Side-chain replacements in a minibinder against a non-specific DNA-binding protein

Target, non-specific DNA-binding protein: MKPQIGITENNLKNSVKLLSTVLADEMTLYVKTRKFHWNVSGESFMEIHKLFENHYKQLEVSIDEVAERINKLGGKTIGTMSEFSGLTNLKESPNMYPAQKEMLKELLDDHETVIVELRKDIDTSEKQNMDIGTADFLTALLAQHETIAWILRRYLS

Starting binder: SSDLTPAEEAAARAEVKVMKKNSKAALKKANKNIEKYKGVSEKMYELYKKIRDVSERLIRAADGIFAGGLDVELVQESIDRNQEKLADLQREAQ

Predicted complex (target, then binder):
């Protein structure tokens, strides 16, 4: 049953498209954060280990919220690694096991990529898709990523 | 949703196949030039890293469609933007 919520079918489809890429980015970042959580070592290991755990647990929540919003807008939520890999703006580094500082930098770069994309997505949602609900939803997600990026940046100072 | 006719979907998939071939060629050239300019020209080194990244992104999009069942309509705008970005970067490298 398609939504009758004051947004045209075409604009709902466009919101689902951009949210699908957001979901792919969130999933990719989640997996990368978990990999670094498993492999981090060295000075301040327990602090950084717990920091990465805090971050991927936040991403677990945001992933579910993005996935469910796609459904709320009448879309089918993608859910395979191939789909995520085909949509994500983020780059993975297979067979790379960087030291702690480089882990922090890679995650910071990824969060900043997501932040830049979210700013574009917020503008598109509001001005092109006429979907202020998605714009507001993505704004909250943007602020969350800005906080994470700020913390990561402080560790690299 | 996919509103494409079978003929329209076949045409779109044919275009993605050509795009993948061109992106693989661009990736191979970019990897060669990354090694060539490393420690030689910071500008060219960074430029070819950007070309590599965009090329890899396009290849992943194609693989998502052909191997992973990704709906072409979900990814078409991203493909279009990244093809334009790749073309711009390649012109800058000339």
């Amino acid at each position: 049953m398609k939504p009758q919520i004051g947004i045209t079918e075409n604009n709902l489809k466009n919101s689902v498209k951009l949210l699908s890429t957001v979901l792919a980015d969130e999933m990719t970042l989640y997996v990368k954060t978990r990999k670094f959580h498993w492999n981090v070592s060295g000075e301040s290991f327990m602090e950084i280990h717990k920091l990465f755990e805090n971050h991927y647990k936040q991403l677990e929540v945001s992933i579910d919220e993005v996935a469910e919003r796609i459904n709320k807008l009448g879309g089918k939520t993608i859910g395979t690694m191939s789909e995520f890999s085909g949509l994500t703006n983020l780059k993975e580094s297979p067979n790379m096991y960087p030291a702690q500082k480089e882990m922090l930098k890679e995650l910071l770069d990824d969060h900043e990529t997501v932040i830049v994309e979210l700013r574009k997505d917020i503008d598109t949602s509001e001005k092109q898709n006429m979907d202020i609900g998605t714009a507001d939803f993505l704004t909250a997600l943007l602020a969350q990523h800005e906080t994470i990026a700020w913390i990561l940046r402080r560790y690299l100072s | 949703s996919s509103d494409l006719t079978p003929a329209e979907e076949a045409a779109a998939r044919a275009e993605v196949k050509v795009m993948k071939k061109n992106s693989k060629a661009a990736l191979k050239k970019a990897n060669k030039n990354i090694e060539k300019y490393k420690g030689v020209s910071e500008k060219m080194y960074e430029l070819y890293k950007k070309i590599r990244d965009v090329s890899e992104r396009l290849i992943r999009a194609a693989d998502g469609i052909f191997a992973g069942g990704l709906d072409v309509e979900l990814v078409q705008e991203s493909i279009d933007r990244n093809q334009e970005k790749l073309a711009d970067l390649q012109r800058e490298a000339q």

All structures and outcomes here are computed predictions, and none has been measured in an experiment.

Problem: How does the starting binder fare with arginine in place of Lys43 and proline in place of Gly64 in helix 2, plus glutamate in place of Gln76 in helix 3?

Solution: Predicted binding is weaker, so the start remains the current lead. Of the original residues, only Gly64 grazes the target, at Ser82 and Gly86. The variant cannot be placed reliably. Proline may distort the helix, but its effect is not isolated.

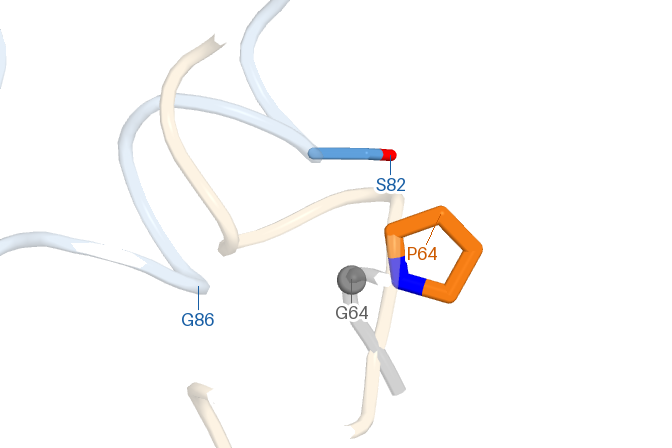
Proline in place of Gly64, overlaid on the earlier pose near target Ser82 and Gly86, with the old residue gray, the new orange and the target blue. Dashes in these pictures mark polar contacts in a single prediction; the description keeps to bonds found in a majority of the models.

Problem: What follows from asparagine in place of both Ser1 at the binder's tip and Arg57 in helix 2, with tyrosine in place of nearby Arg60?

Solution: The modelled interaction gets much weaker. In the current lead, Arg57 hydrogen-bonds to target Asn89 and the backbone of Leu87 and Thr88, while Arg60 bonds to the backbone of Ser85 and Leu90. Disrupting this network could explain why the variant has no dependable pose.

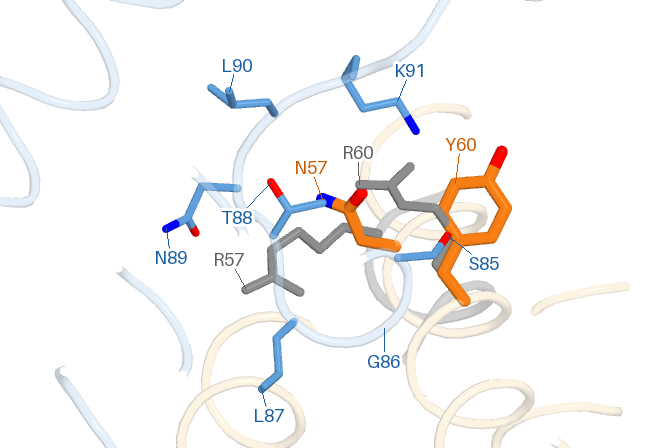
Asparagine in place of Arg57 and tyrosine in place of Arg60, beside target Ser85 through Lys91.

Problem: What about lysine in place of Arg57, with isoleucine in place of Leu70 in the loop after helix 2?

Solution: The calculation disfavors the pair and leaves its placement uncertain. Lysine keeps the charge but offers fewer hydrogen-bond donors, and isoleucine reshapes a side chain that rests against target Glu83, Gly86 and Leu87. Either could be responsible.

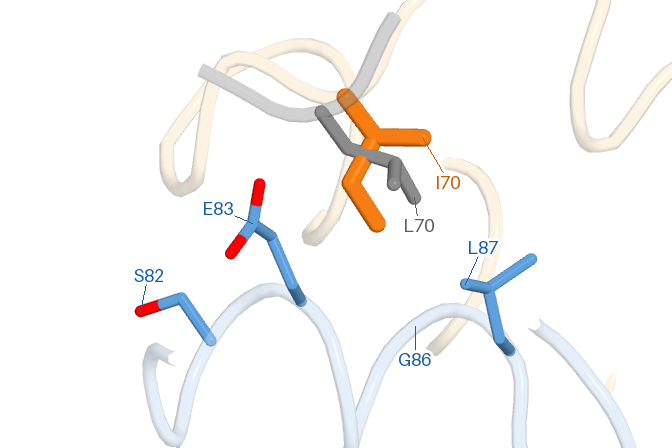
Isoleucine in place of Leu70, near target Glu83, Gly86 and Leu87.

Problem: How does leucine in place of Arg57 do alone?

Solution: Predicted binding is weaker, and no clear pose emerges. Leucine's hydrocarbon side chain cannot make arginine's hydrogen bonds to target Leu87, Thr88 and Asn89, which suggests that the starting binder depends on them.

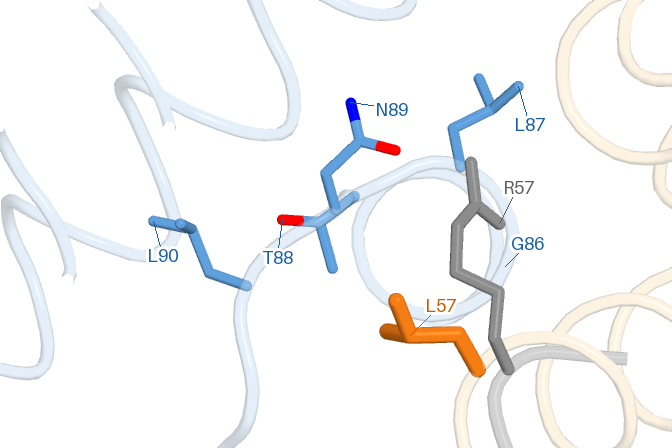
Leucine in place of Arg57, beside target Gly86 through Leu90.

Problem: What happens with lysine in place of Asn82 in helix 3?

Solution: The modelled interaction gets stronger, and this variant becomes the current lead. Asn82 has no lasting contact, whereas the longer lysine hydrogen-bonds to the target's Leu87 backbone and to Asn89, against which it also lies. Elsewhere, binder Glu73 gains a salt bridge to target Lys17, and binder Arg81 one to target Glu117. Binder Arg57 and Arg60 lose their bonds to the Leu87 and Ser85 backbones, respectively.

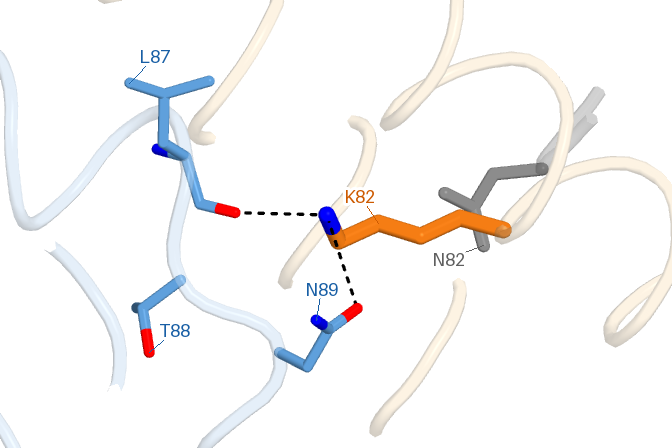
Lysine in place of Asn82, with target Leu87, Thr88 and Asn89.

Problem: What does isoleucine in place of Asp53 in helix 2 do?

Solution: It is strongly disfavored by the calculation. Asp53 forms a salt bridge with target Lys91, and the variant has no trustworthy pose. A branched, nonpolar side chain is probably a poor neighbor for that charged residue.

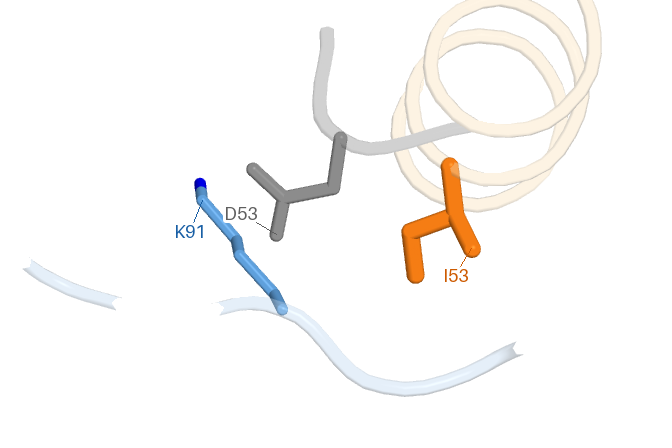
Isoleucine in place of Asp53, next to target Lys91.

Problem: How does the binder respond to proline in place of Arg57?

Solution: Predicted binding is far weaker. Arg57 now lies against target Asn89 and bonds to its backbone. Proline cannot donate that bond and tends to break helices, so helix 2 may suffer too, although the variant's pose is too uncertain to tell.

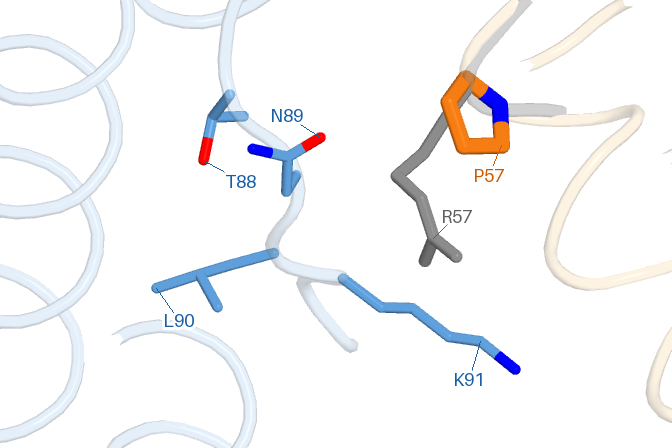
Proline in place of Arg57, near target Thr88 through Lys91.

Problem: What comes of tryptophan in place of Leu70 in the binder's loop?

Solution: The modelled interaction gets much weaker, with no convincing placement. Leu70 sits against target Glu83 and Gly86, close to the backbone of a helix, where a large indole ring may not fit.

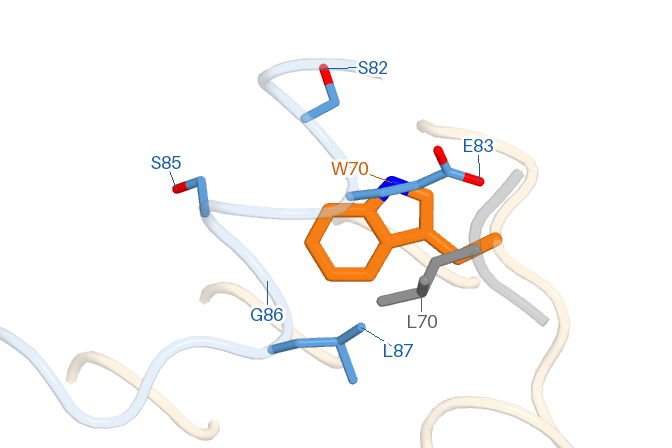
Tryptophan in place of Leu70, with target Glu83, Gly86 and their neighbors.

Problem: What is the effect of glutamine in place of Glu73 in helix 3?

Solution: The calculation disfavors it. Glu73 presses against target Lys17 and forms a salt bridge with it, while glutamine only brushes it. The two are similar in size, so the missing charge is the likely cause.

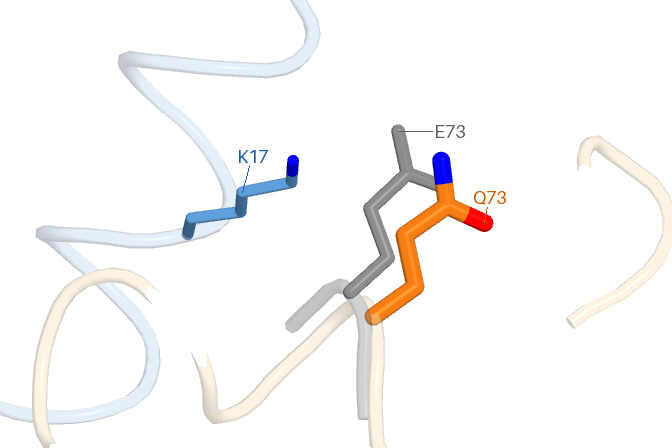
Glutamine in place of Glu73, beside target Lys17.

Problem: How does alanine in place of Val75, also in helix 3, compare?

Solution: Predicted binding is much stronger, making this the current lead. Valine rests on target Leu87, which alanine hardly reaches. The contacts do not explain the gain, though alanine suits helices better and its small size may let the surfaces settle together.

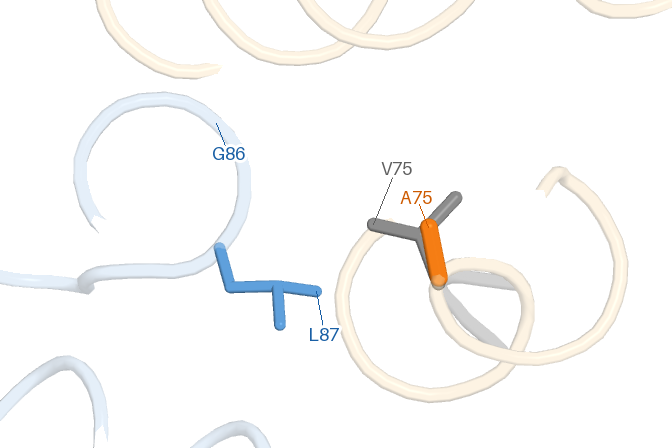
Alanine in place of Val75, near target Gly86 and Leu87.

Problem: What happens with valine in place of Arg81 in helix 3?

Solution: The modelled interaction gets far weaker. Arg81 forms salt bridges with target Glu117 and Asp121 and lies along Lys120. Short, neutral valine keeps none of this, and binder Lys82 also loses its bond to target Leu87 and its packing against Asn89. This acidic patch appears to call for both reach and positive charge.

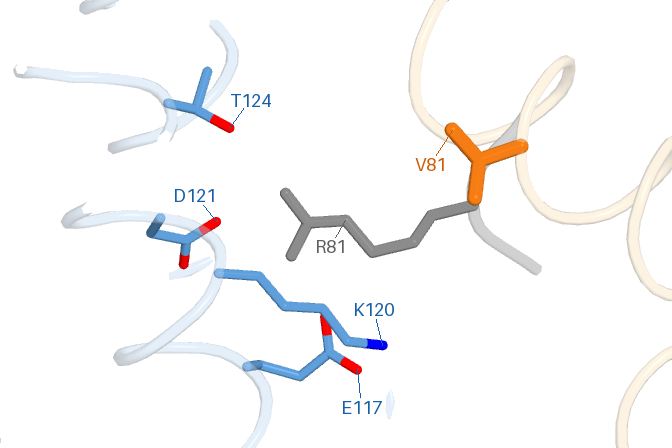
Valine in place of Arg81, with target Glu117, Lys120, Asp121 and Thr124.

Problem: What about glutamine in place of Leu74 in helix 3?

Solution: Predicted binding is weaker. Leucine nestles against target Lys17 and Ser20, while glutamine only skims these and Lys76, Ile78 and Glu83. Snug nonpolar packing seems to be worth more here than scattered light touches.

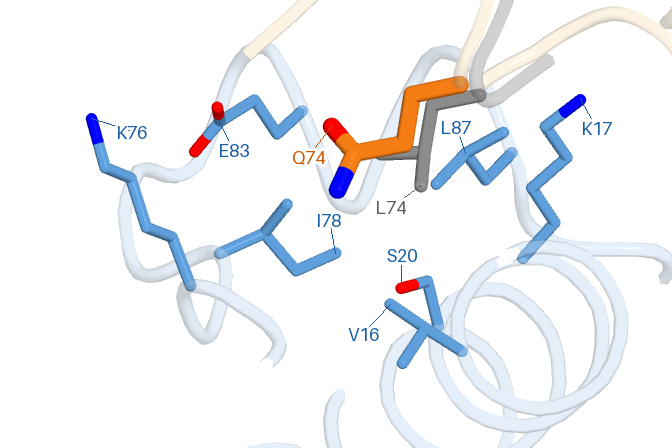
Glutamine in place of Leu74, among target Lys17, Ser20, Lys76, Ile78 and Glu83.

Problem: How do lysine in place of Arg57, tyrosine in place of Arg60 and arginine in place of Leu70 fare together?

Solution: The calculation strongly disfavors them and finds no reliable pose. In the current lead, Arg57 bonds to the target backbone at Ser85 and Thr88, Arg60 makes only faint contact, and Leu70 covers target Glu83, Gly86 and Leu87. Putting a charge into that packed spot may be costly, but no single replacement can be blamed.

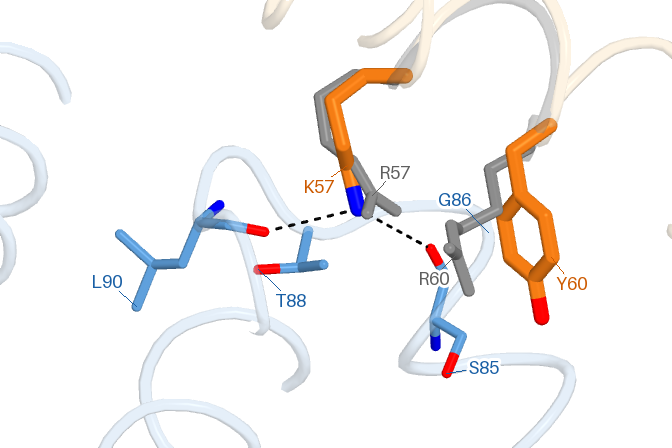
Lysine in place of Arg57 and tyrosine in place of Arg60, near target Ser85, Gly86, Thr88 and Leu90.

Problem: What results from leucine in place of Arg57, with phenylalanine in place of Glu77 in helix 3?

Solution: The modelled interaction gets stronger, and both replacements join the current lead. Leu57 gives up arginine's backbone bonds and leans on target Asn89. Phe77 lays its ring against target Lys17 and Leu18, where glutamate has no stable contact. Leu57 alone is disfavored in the starting binder, which points toward Phe77, but Lys82 and Ala75 are now present too, so the credit cannot be assigned.

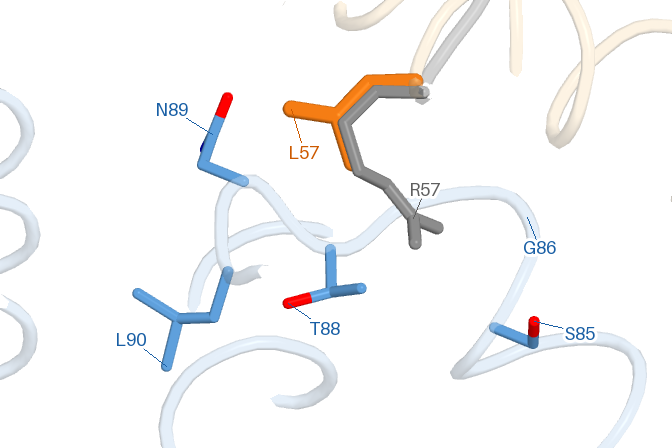
Leucine in place of Arg57, with target Ser85, Thr88 and Asn89.

Problem: What follows from tryptophan in place of Arg60, valine in place of Leu74 and glutamine in place of Lys82?

Solution: Predicted binding is much weaker. Trp60, like the arginine, scarcely meets the target. Val74 loosens the packing against target Lys17 and Ser20, and Gln82 bonds to target Asn89 but lacks lysine's bond to the Leu87 backbone. Around target Lys91, binder Asp53 loses its salt bridge, though binder Glu56 gains packing and the like charge of binder Arg52 is no longer close. Several losses may add up.

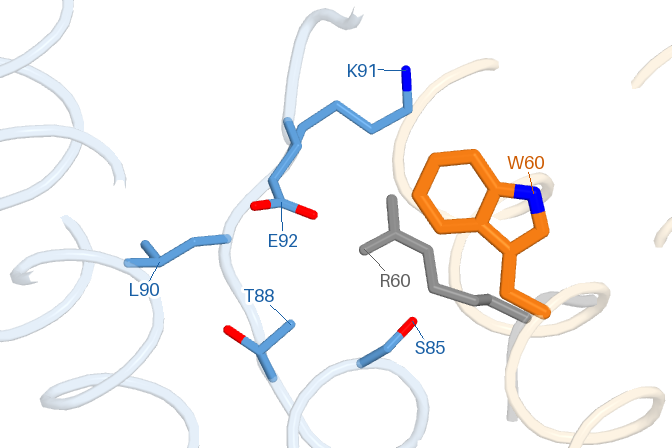
Tryptophan in place of Arg60, near target Ser85, Leu90, Lys91 and Glu92.

Problem: How does the binder do with glycine in place of Asp3 in its opening loop, isoleucine in place of Leu57 and proline in place of Arg81?

Solution: This variant is heavily disfavored by the calculation. Gly3 drops a salt bridge to target Lys13, Ile57 still meets target Asn89, and Pro81 loses target Glu117, Lys120 and Asp121. New backbone bonds from binder Arg60 and extra packing by binder Leu74 do not compensate. Losing Arg81 is a plausible cause, given the result with valine there.

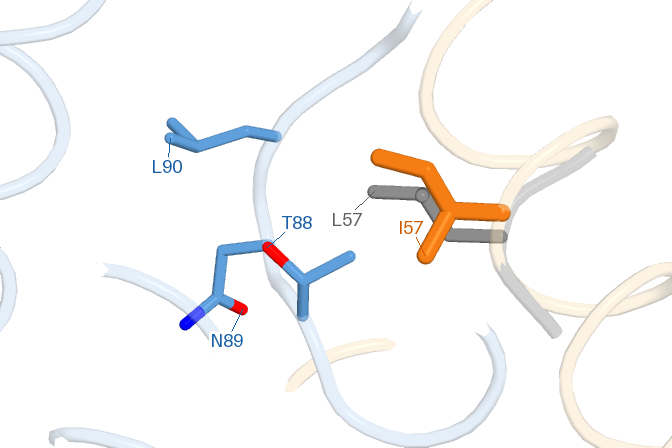
Isoleucine in place of Leu57, beside target Thr88, Asn89 and Leu90.

Problem: What comes of asparagine in place of Asp3, leucine in place of Arg60 and glutamate in place of Gly69 in the loop before helix 3?

Solution: Predicted binding is stronger, and all three pass into the current lead. Unlike glycine, Glu69 reaches target Ser82, touching it and forming a hydrogen bond. Asn3 only grazes target Lys13, and position 60 stays peripheral. At target Lys91, binder Leu57 gains packing, binder Arg52's like charge is no longer near, and binder Asp53 loses its salt bridge. The gains may outweigh the lost bridges, but no replacement is tested alone.

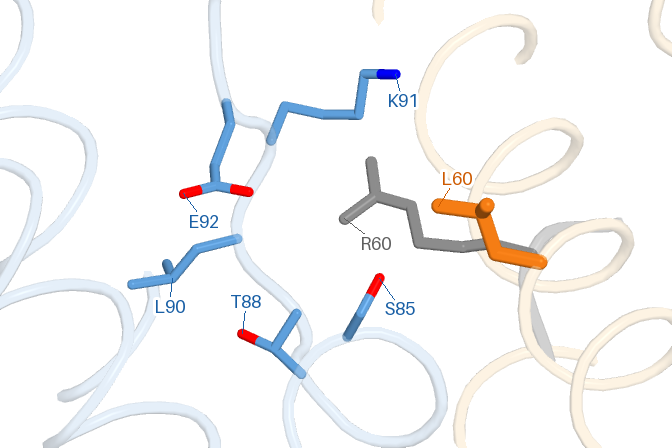
Leucine in place of Arg60, with target Ser85, Thr88 and Leu90 through Glu92.

Problem: What does isoleucine in place of Leu57 do by itself?

Solution: The modelled interaction gets weaker, so leucine stays. It spans target Asn89 and Lys91, whereas isoleucine meets only Asn89, perhaps because it branches closer to the backbone.

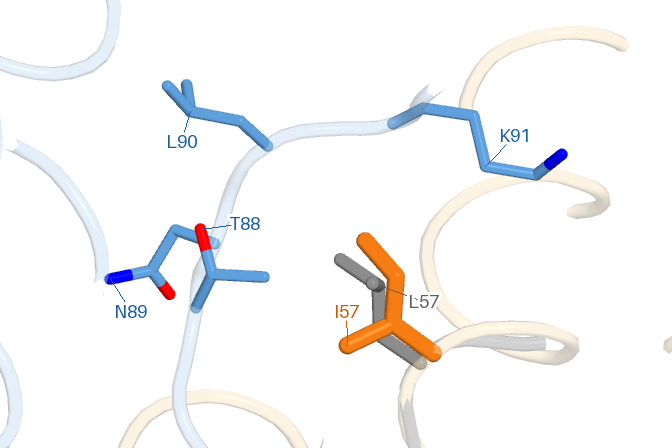
Isoleucine in place of Leu57, beside target Thr88 through Lys91.

The best design overall carries Asn3, Leu57, Leu60, Glu69, Ala75, Phe77 and Lys82. Its predicted binding is far stronger than that of the start, and its interface is modelled with confidence.

Final binder: SSNLTPAEEAAARAEVKVMKKNSKAALKKANKNIEKYKGVSEKMYELYKKIRDVSELLILAADGIFAGELDVELAQFSIDRKQEKLADLQREAQ

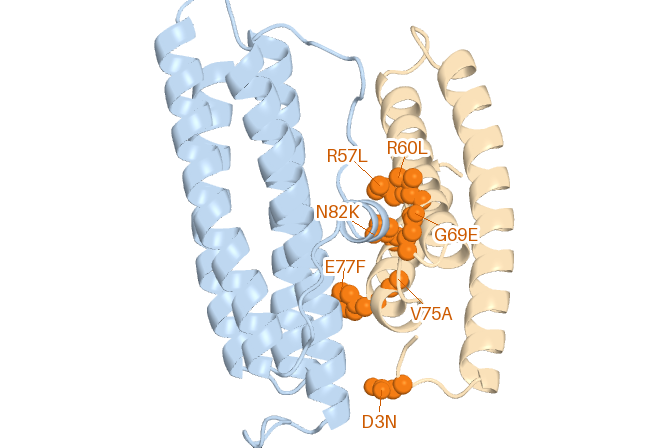
The whole final complex, with the target pale blue, the binder pale orange and side chains that differ from the start as orange spheres.

Against this target, the predictions favor long, positive side chains on the binder's helix 3: Arg81 for target Glu117 and Asp121, and Lys82 for the target backbone at Leu87 and Thr88. They also favor small alanine at binder position 75 and nonpolar packing around target Lys17, supplied by Leu74 and Phe77. Glutamate is preferred to glutamine at binder position 73, although it is not a firm contact in the final complex.

In the binder's loop, Leu70 fits against target Glu83, Gly86 and Leu87, while Glu69 bonds to target Ser82. On helix 2, acidic Asp53 and Glu56 face target Lys91, with Leu57 alongside. The evidence for Glu69 and Phe77, and for leucine over arginine at 57, comes only from combined replacements.

The predictions argue against proline in the interface helices, removing the charge at binder positions 53, 73 or 81, tryptophan at 70, a polar side chain at 74, and isoleucine instead of leucine at 57.